# Redesigning a minibinder for a universal stress protein

The target is a nucleotide-binding universal stress protein of the UspA family, from Alicyclobacillus.

Target sequence: MKKVLFATDGSAPSEKAGRVVRSLLDARPDVEVVILYVTPIPPYPAETMVTEAVFRAEEEFARELEATSRSWFAGYEDRIRFRNLRGVPVRVICDLAEAEGVDLIVVGRRGRGALNHLLMGSVSQGVLDHAKVPVLVVP

Starting binder: SDDDEDEIELLLELLFAVLIKFPNDDDVRVILQIPFSDSPNDVIRLEISVDPDGEMSVSIRRYRRRRRR

All structures and binding outcomes here are computed predictions, not measurements.

## Design 1: A17E and I31L

We begin with A17->E in the binder's helix and I31->L in its first strand. A17 has no stable contact, while I31 rests on target V137 and shares a backbone hydrogen bond with it. If both mutations go ahead, the starting design is predicted to be outperformed, so this variant becomes the baseline.

L31 keeps the strand pairing and also reaches target L128, while E17 only grazes target A27. Binder L14 and V18 pick up target M1 and L24, respectively. Broader hydrophobic packing is a plausible explanation, though we cannot credit either mutation separately.

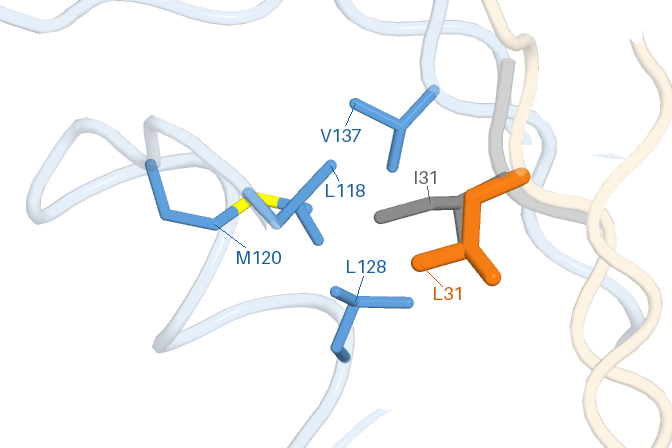
I31->L beside target L118, M120, L128 and V137, with the old side chain gray, the new one orange and the target's residues blue. The close-ups each come from a single predicted structure, whose polar contacts are dashed; the description keeps to bonds found in a majority of the models.

## Design 2: L14Y and R65V

L14->Y changes a helix residue nestled among target M1, L24 and R28. R65->V changes a loop arginine that lies against target D129 and hydrogen-bonds to the backbone of L128, D129 and A131. Set against the baseline for predicted binding, the variant is at a large disadvantage.

Y14 trades target M1 for A27, and V65 only brushes target L128 and D129. Valine's side chain cannot donate hydrogen bonds, and tyrosine may fit the leucine's site poorly. Either could contribute.

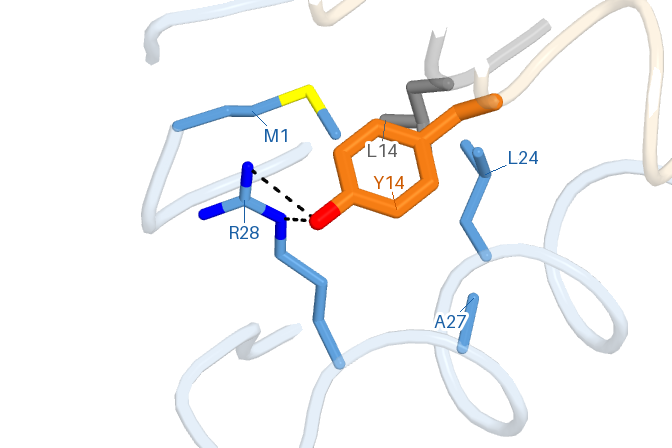
L14->Y among target M1, L24, A27 and R28.

## Design 3: E7A and L31A

Next come E7->A, at a helix position that skims target P134, and L31->A, where leucine covers target L128 and V137. With this pair, the binder is predicted to hold the target far less firmly.

A7 has no lasting contact. A31 keeps its backbone hydrogen bond to target V137 but loses the side-chain packing. This suggests that strand pairing needs hydrophobic support, although the mutation at position 7 may share the cost.

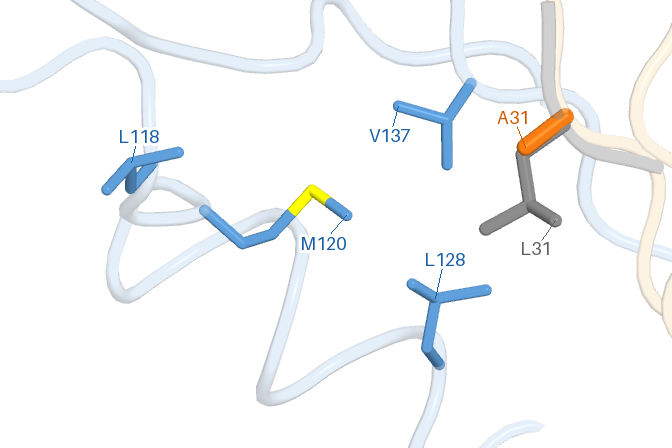
L31->A beside target L118, M120, L128 and V137.

## Design 4: L11A and L15F

L11->A and L15->F both alter the helix, where L11 sits on target P134 and L15 on target L136. As far as predicted binding goes, the combination is detrimental.

A11 no longer reaches the target. F15 still meets target L136, but neighboring binder L14 loses target L24. Removing bulk at one position and adding it a turn later may unsettle the helix.

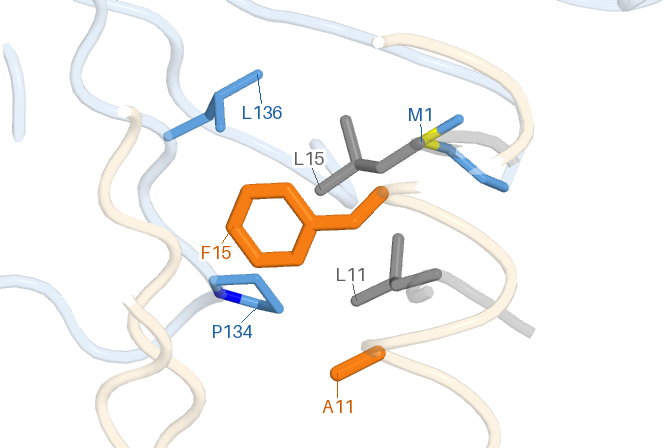
L15->F and L11->A with target M1, P134 and L136.

## Design 5: R67E

R67->E reverses a charge in the binder's C-terminal tail, at a residue that only brushes target D129. If the mutation goes ahead, the baseline is expected to be roughly matched as a binder, so it stays in place.

E67 makes no stable contact. The arginine's marginal interaction probably contributes little, even though its partner is acidic.

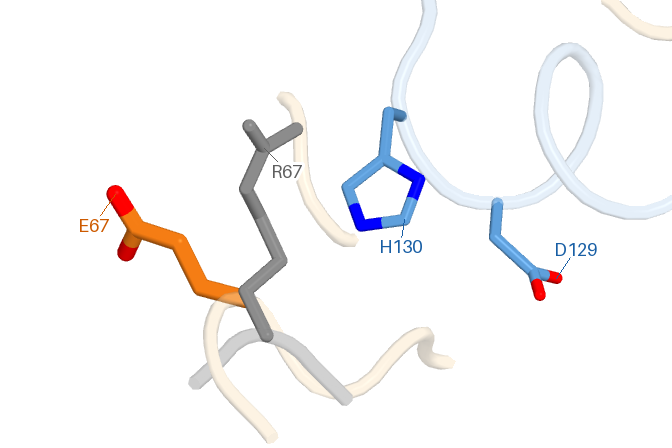
R67->E near target D129 and H130.

## Design 6: L11V

L11->V shortens the helix residue that rests on target P134. Comparing the two for modelled binding, the advantage goes to the baseline.

V11 leaves target P134 and merely grazes M1. Binder E7 now lies against that proline, apparently without making up the loss. Valine, like alanine, probably lacks the reach needed here, and its beta-branched side chain is also less suited to a helix.

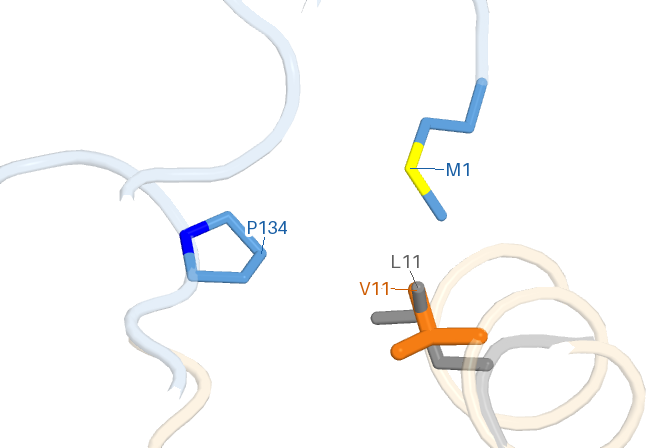
L11->V with target M1 and P134.

## Design 7: E7P and R45P

E7->P and R45->P put prolines in the helix and the second strand. Both original residues are peripheral, with E7 skimming target P134 and R45 skimming target Q125, L128 and D129. With the prolines, the binder holds the target less firmly in the prediction.

Neither proline keeps a contact. Binder L11 gains target L104, but binder I34 comes off target P134, and R65 loses its hydrogen bonds to target L128 and D129. Proline restricts the backbone and lacks an amide hydrogen, so a local distortion may be spreading into the interface.

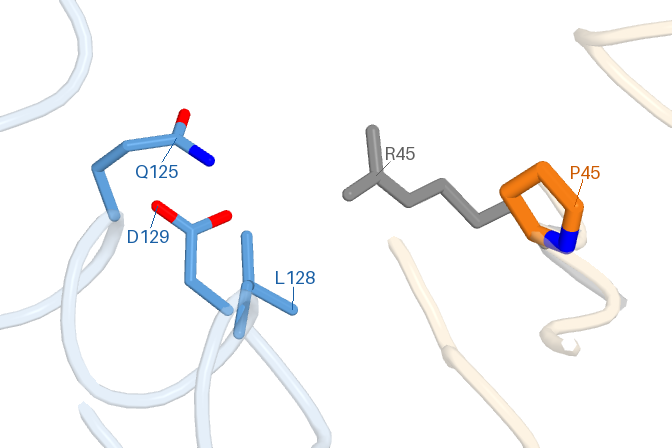
R45->P near target Q125, L128 and D129.

## Design 8: F22L

F22->L sits in the loop after the binder's helix, where phenylalanine leans on target R19 and V20. For predicted binding, the mutation is beneficial, and it is carried into the baseline.

L22 keeps the same partners. Binder V18 gains a hydrogen bond from its backbone to target S23, and binder R68 settles against target H130. The smaller, still hydrophobic side chain may let the end of the helix seat better against the target's helix.

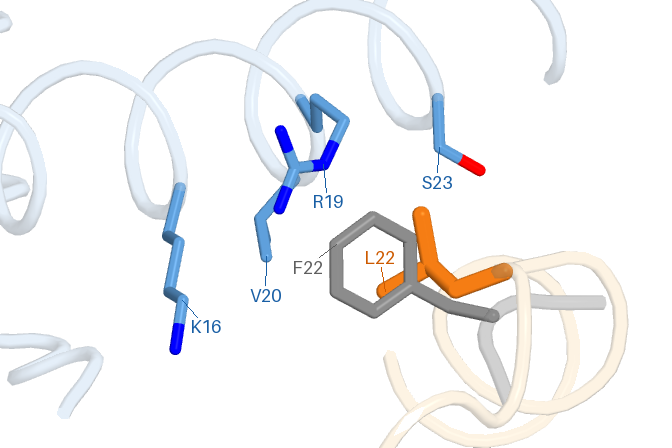
F22->L beside target K16, R19, V20 and S23.

## Design 9: L15A and P40H

L15->A trims the helix leucine lying on target L136, and P40->H changes a loop residue with no regular partner. If these go ahead, the baseline is predicted to remain much the better binder.

H40 lies against target K132 and hydrogen-bonds to its backbone, and binder L10 gains target M1. However, A15 loses contact, binder L14 leaves target M1 and R28, and the bond from V18 to target S23 disappears. The disturbed helix packing seems to outweigh anything the loop gains.

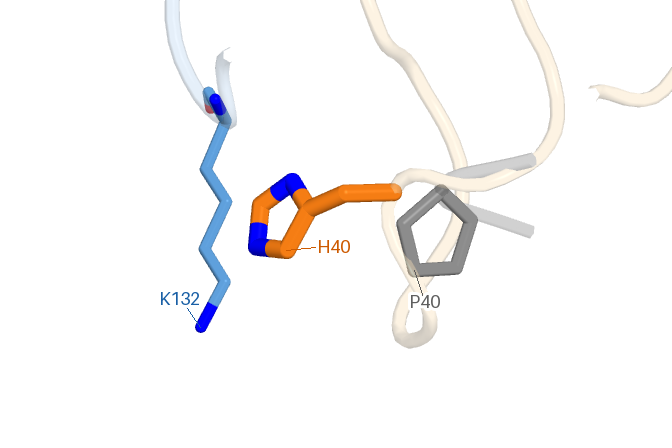
P40->H next to target K132.

## Design 10: L14Q

L14->Q puts a polar side chain where the helix meets target M1, L24 and R28. Between variant and baseline, predicted binding favors the baseline.

Q14 hydrogen-bonds to the backbone of target M1 and still touches M1 and R28, but gives up L24. Farther along, binder V18 loses its bond to target S23, and L22 leaves target R19. A new hydrogen bond appears to be a poor exchange for leucine's nonpolar fit.

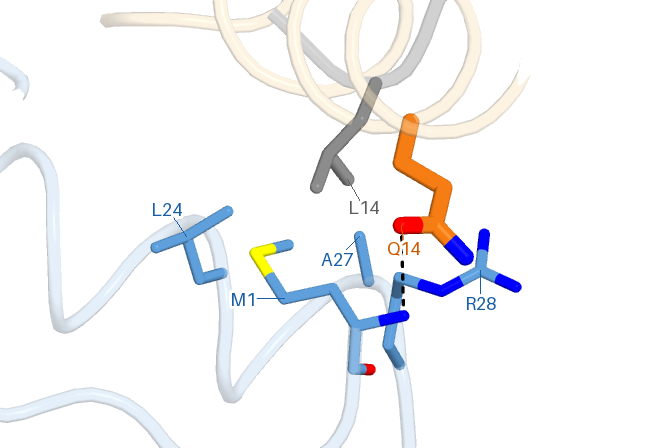
L14->Q among target M1, L24, A27 and R28.

## Design 11: L15A and N41D

Here L15->A, at the helix's contact with target L136, is paired with N41->D, at a loop position with no stable contact. With these mutations, the binder's computed hold on the target is far weaker.

Neither new residue engages the target. Binder L11 gains target M1, while V18 again loses its bond to target S23. Two different pairings now give a large loss, which points to the missing leucine as the likely cause, though L15->A is not tested alone.

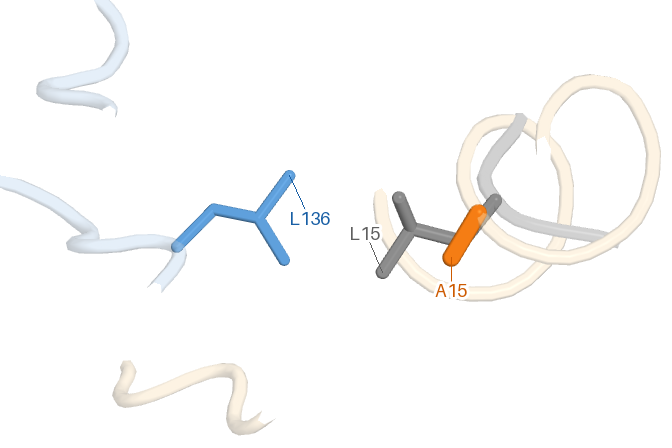
L15->A opposite target L136.

## Design 12: D2A and R29S

D2->A alters the start of the helix, which has no steady partner, and R29->S alters a first-strand residue that grazes target P139. As far as modelled binding goes, the pair is about neutral, and the baseline is kept.

A2 remains unengaged, and S29 grazes the same proline. Neither charge seems to matter much to the interface.

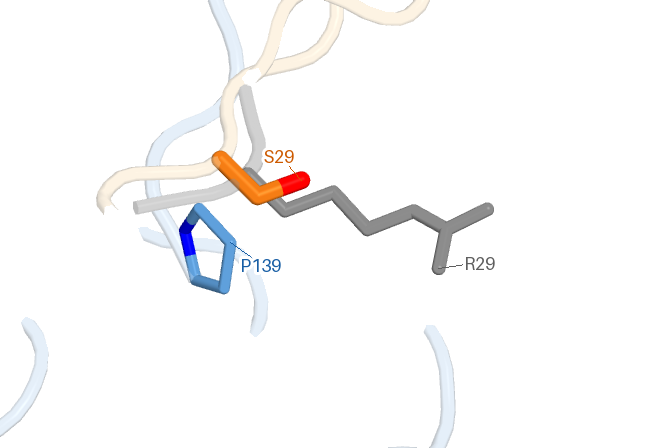
R29->S near target P139.

## Design 13: L14F and R68Q

L14->F enlarges the helix residue set among target M1, L24 and R28, while R68->Q neutralizes the tail residue resting on target H130. Should both go ahead, the baseline is expected to stay the better binder.

Both new side chains keep those partners, yet binder V18 loses its bond to target S23 and L22 slips off target R19. The ring may be shifting the helix. R68->Q could contribute, but the tyrosine, glutamine and phenylalanine designs together suggest that position 14 favors leucine's shape as well as its hydrophobicity.

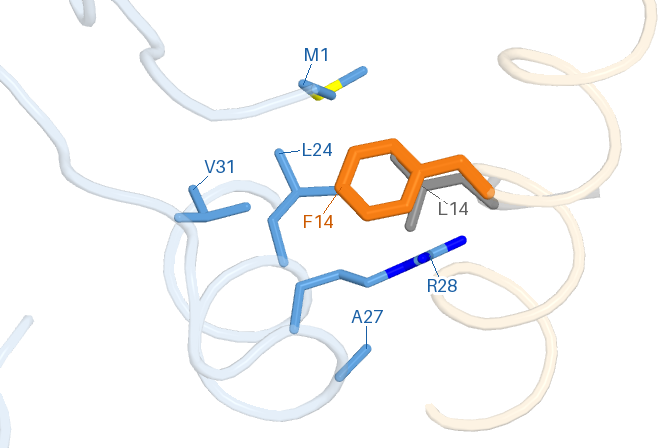
L14->F among target M1, L24, A27, R28 and V31.

## Design 14: V30M and Q33T

V30->M and Q33->T both lie in the first strand. V30 sits against target L136 and V138. Q33 pairs with the backbone of target V135, while its side chain lies on L128 and hydrogen-bonds to that residue's backbone. In predicted binding, the advantage goes heavily to the baseline.

T33 keeps the pairing and packing but loses the side-chain hydrogen bond, probably for lack of reach. M30 adds target P139, and binder L11 gains target M1. Meanwhile binder L15 leaves target L136, V18 loses its bond to target S23, and L22 leaves target R19. Methionine may crowd the helix, but the two effects cannot be separated.

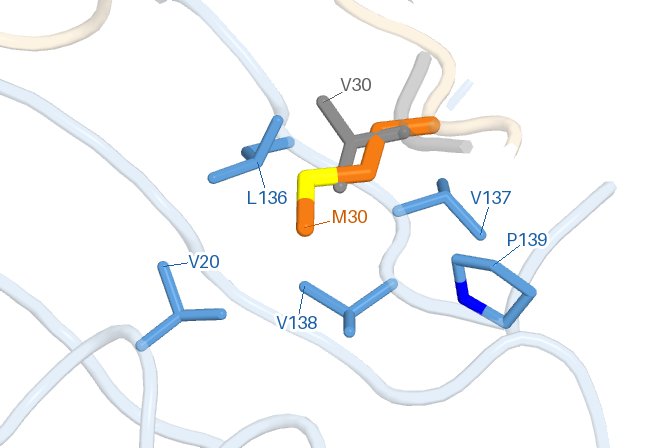
V30->M with target V20, L136, V137, V138 and P139.

## Design 15: R65E and R68Y

R65->E replaces the arginine bonded to the backbone of target L128, D129 and A131, and R68->Y replaces the one against target H130. With this tail, the binder is predicted to grip the target much less firmly.

Neither replacement stays in contact. The losses extend to binder V18's bond with target S23, L22's contact with target R19 and I34's with target P134. Glutamate cannot donate hydrogen bonds to carbonyls and may be repelled by target D129, which could release the tail.

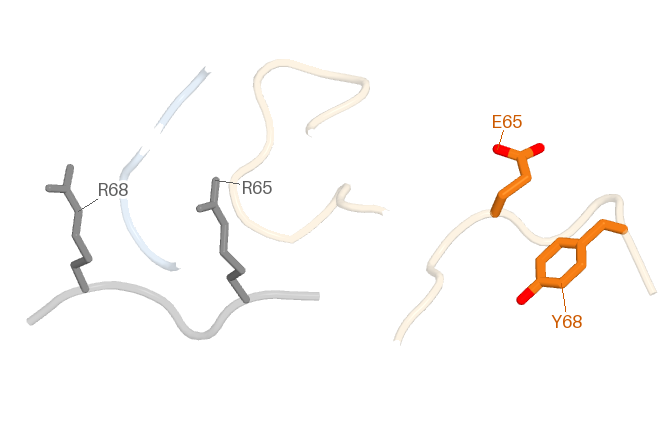
R65->E and R68->Y, with the old binder laid onto the new pose and no target residue close enough to draw.

## Design 16: R65A

R65->A, on its own, removes the side chain that lies on target D129 and bonds to the backbone of L128, D129 and A131. For predicted binding, this is strongly detrimental.

A65 makes no stable contact. Binder L15 and I34 also lose target L136 and P134, and V18 loses its bond to target S23. This isolates the importance of R65, which probably anchors the binder by capping exposed carbonyls at the end of a target helix. Alanine, valine and glutamate all lack that ability.

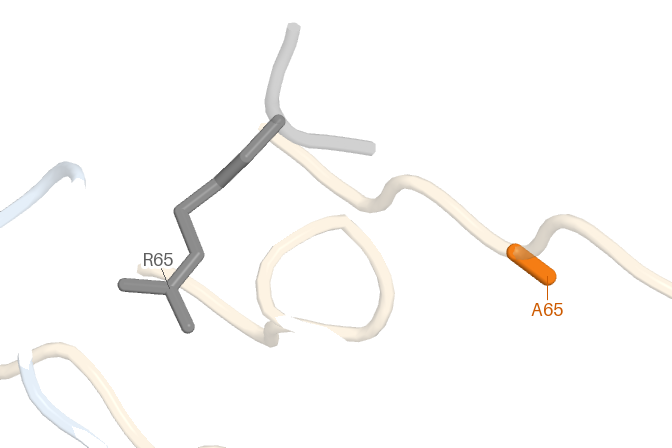
R65->A, with the old binder overlaid on the new pose and no target residue near enough to show.

## Design 17: I34V and E47D

I34->V shortens a first-strand residue touching target P134, and E47->D shortens a second-strand residue with no regular contact. If both go ahead, the baseline is predicted to be outperformed, so the variant replaces it.

V34 still rests on target P134, and D47 remains unengaged. The contacts do not explain the gain, and either mutation could be responsible.

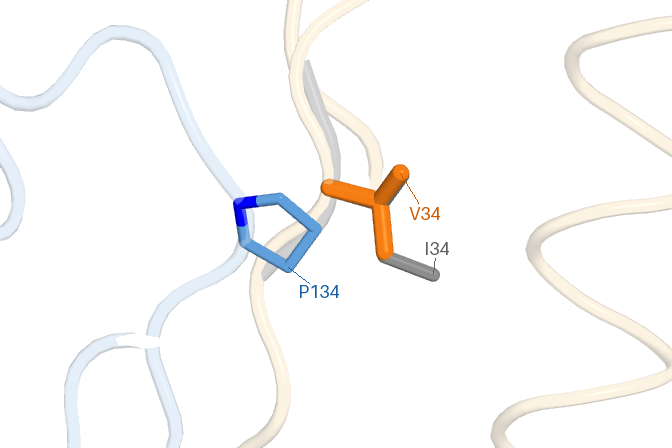
I34->V against target P134.

## Design 18: P35K

P35->K replaces the first-strand proline that fits against target K132, V133 and P134. Comparing predicted binding, the advantage stays with the baseline.

K35 keeps none of these contacts. The compact ring probably suits this target loop better than a long, flexible side chain, whose positive charge may also be unwelcome near target K132.

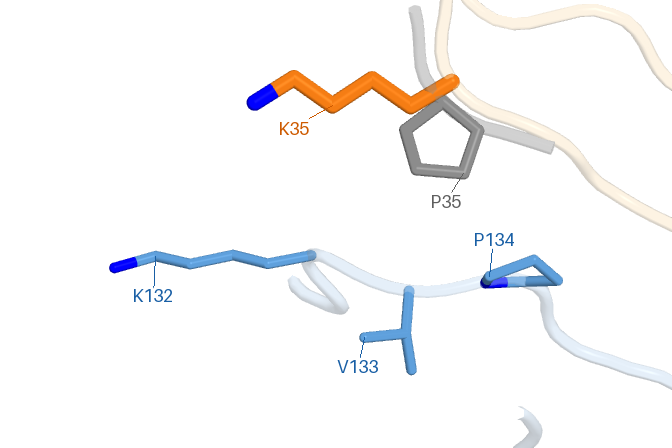
P35->K beside target K132, V133 and P134.

## The resulting binder

The best design overall comes from design 17 and carries A17->E, F22->L, I31->L, I34->V and E47->D. It is predicted to bind far better than the starting design. Its interface is modelled with confidence, and in it binder E17 lies against target A27 and forms a salt bridge with target R28.

Final sequence: SDDDEDEIELLLELLFEVLIKLPNDDDVRVLLQVPFSDSPNDVIRLDISVDPDGEMSVSIRRYRRRRRR

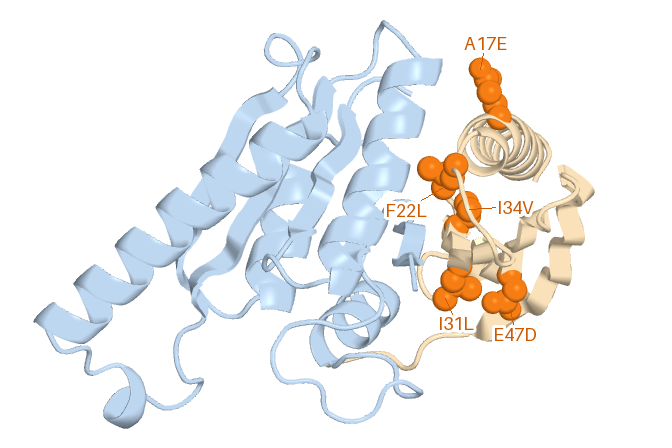
The whole final complex, with the target pale blue, the binder pale orange and the side chains that differ from the start as orange spheres.

## What this target wants

The predictions favor a binder strand that pairs with the backbone of target V135 and V137 and supports that pairing with side chains. On the binder, this means leucine at 31 to cover target L128 and V137, glutamine at 33 to reach the backbone of target L128, compact hydrophobic residues at 30 and 34, and proline at 35.

They also favor an aliphatic face on the binder's helix and the loop after it. L11, L14, L15, V18 and L22 together cover target M1, V20, L24, P134 and L136, with leucine preferred to phenylalanine at 22. In the tail, the key residue is R65, which donates hydrogen bonds to the target backbone at L128, D129 and A131. Binder positions 2, 29 and 67 tolerate the changes tried.

The predictions argue against replacing R65 or P35, shortening L11, or putting glutamine at 14. On the less direct evidence of paired mutations, they also disfavor alanine at 15 or 31, aromatic rings at 14, methionine at 30 together with threonine at 33, and new prolines within the helix or strands.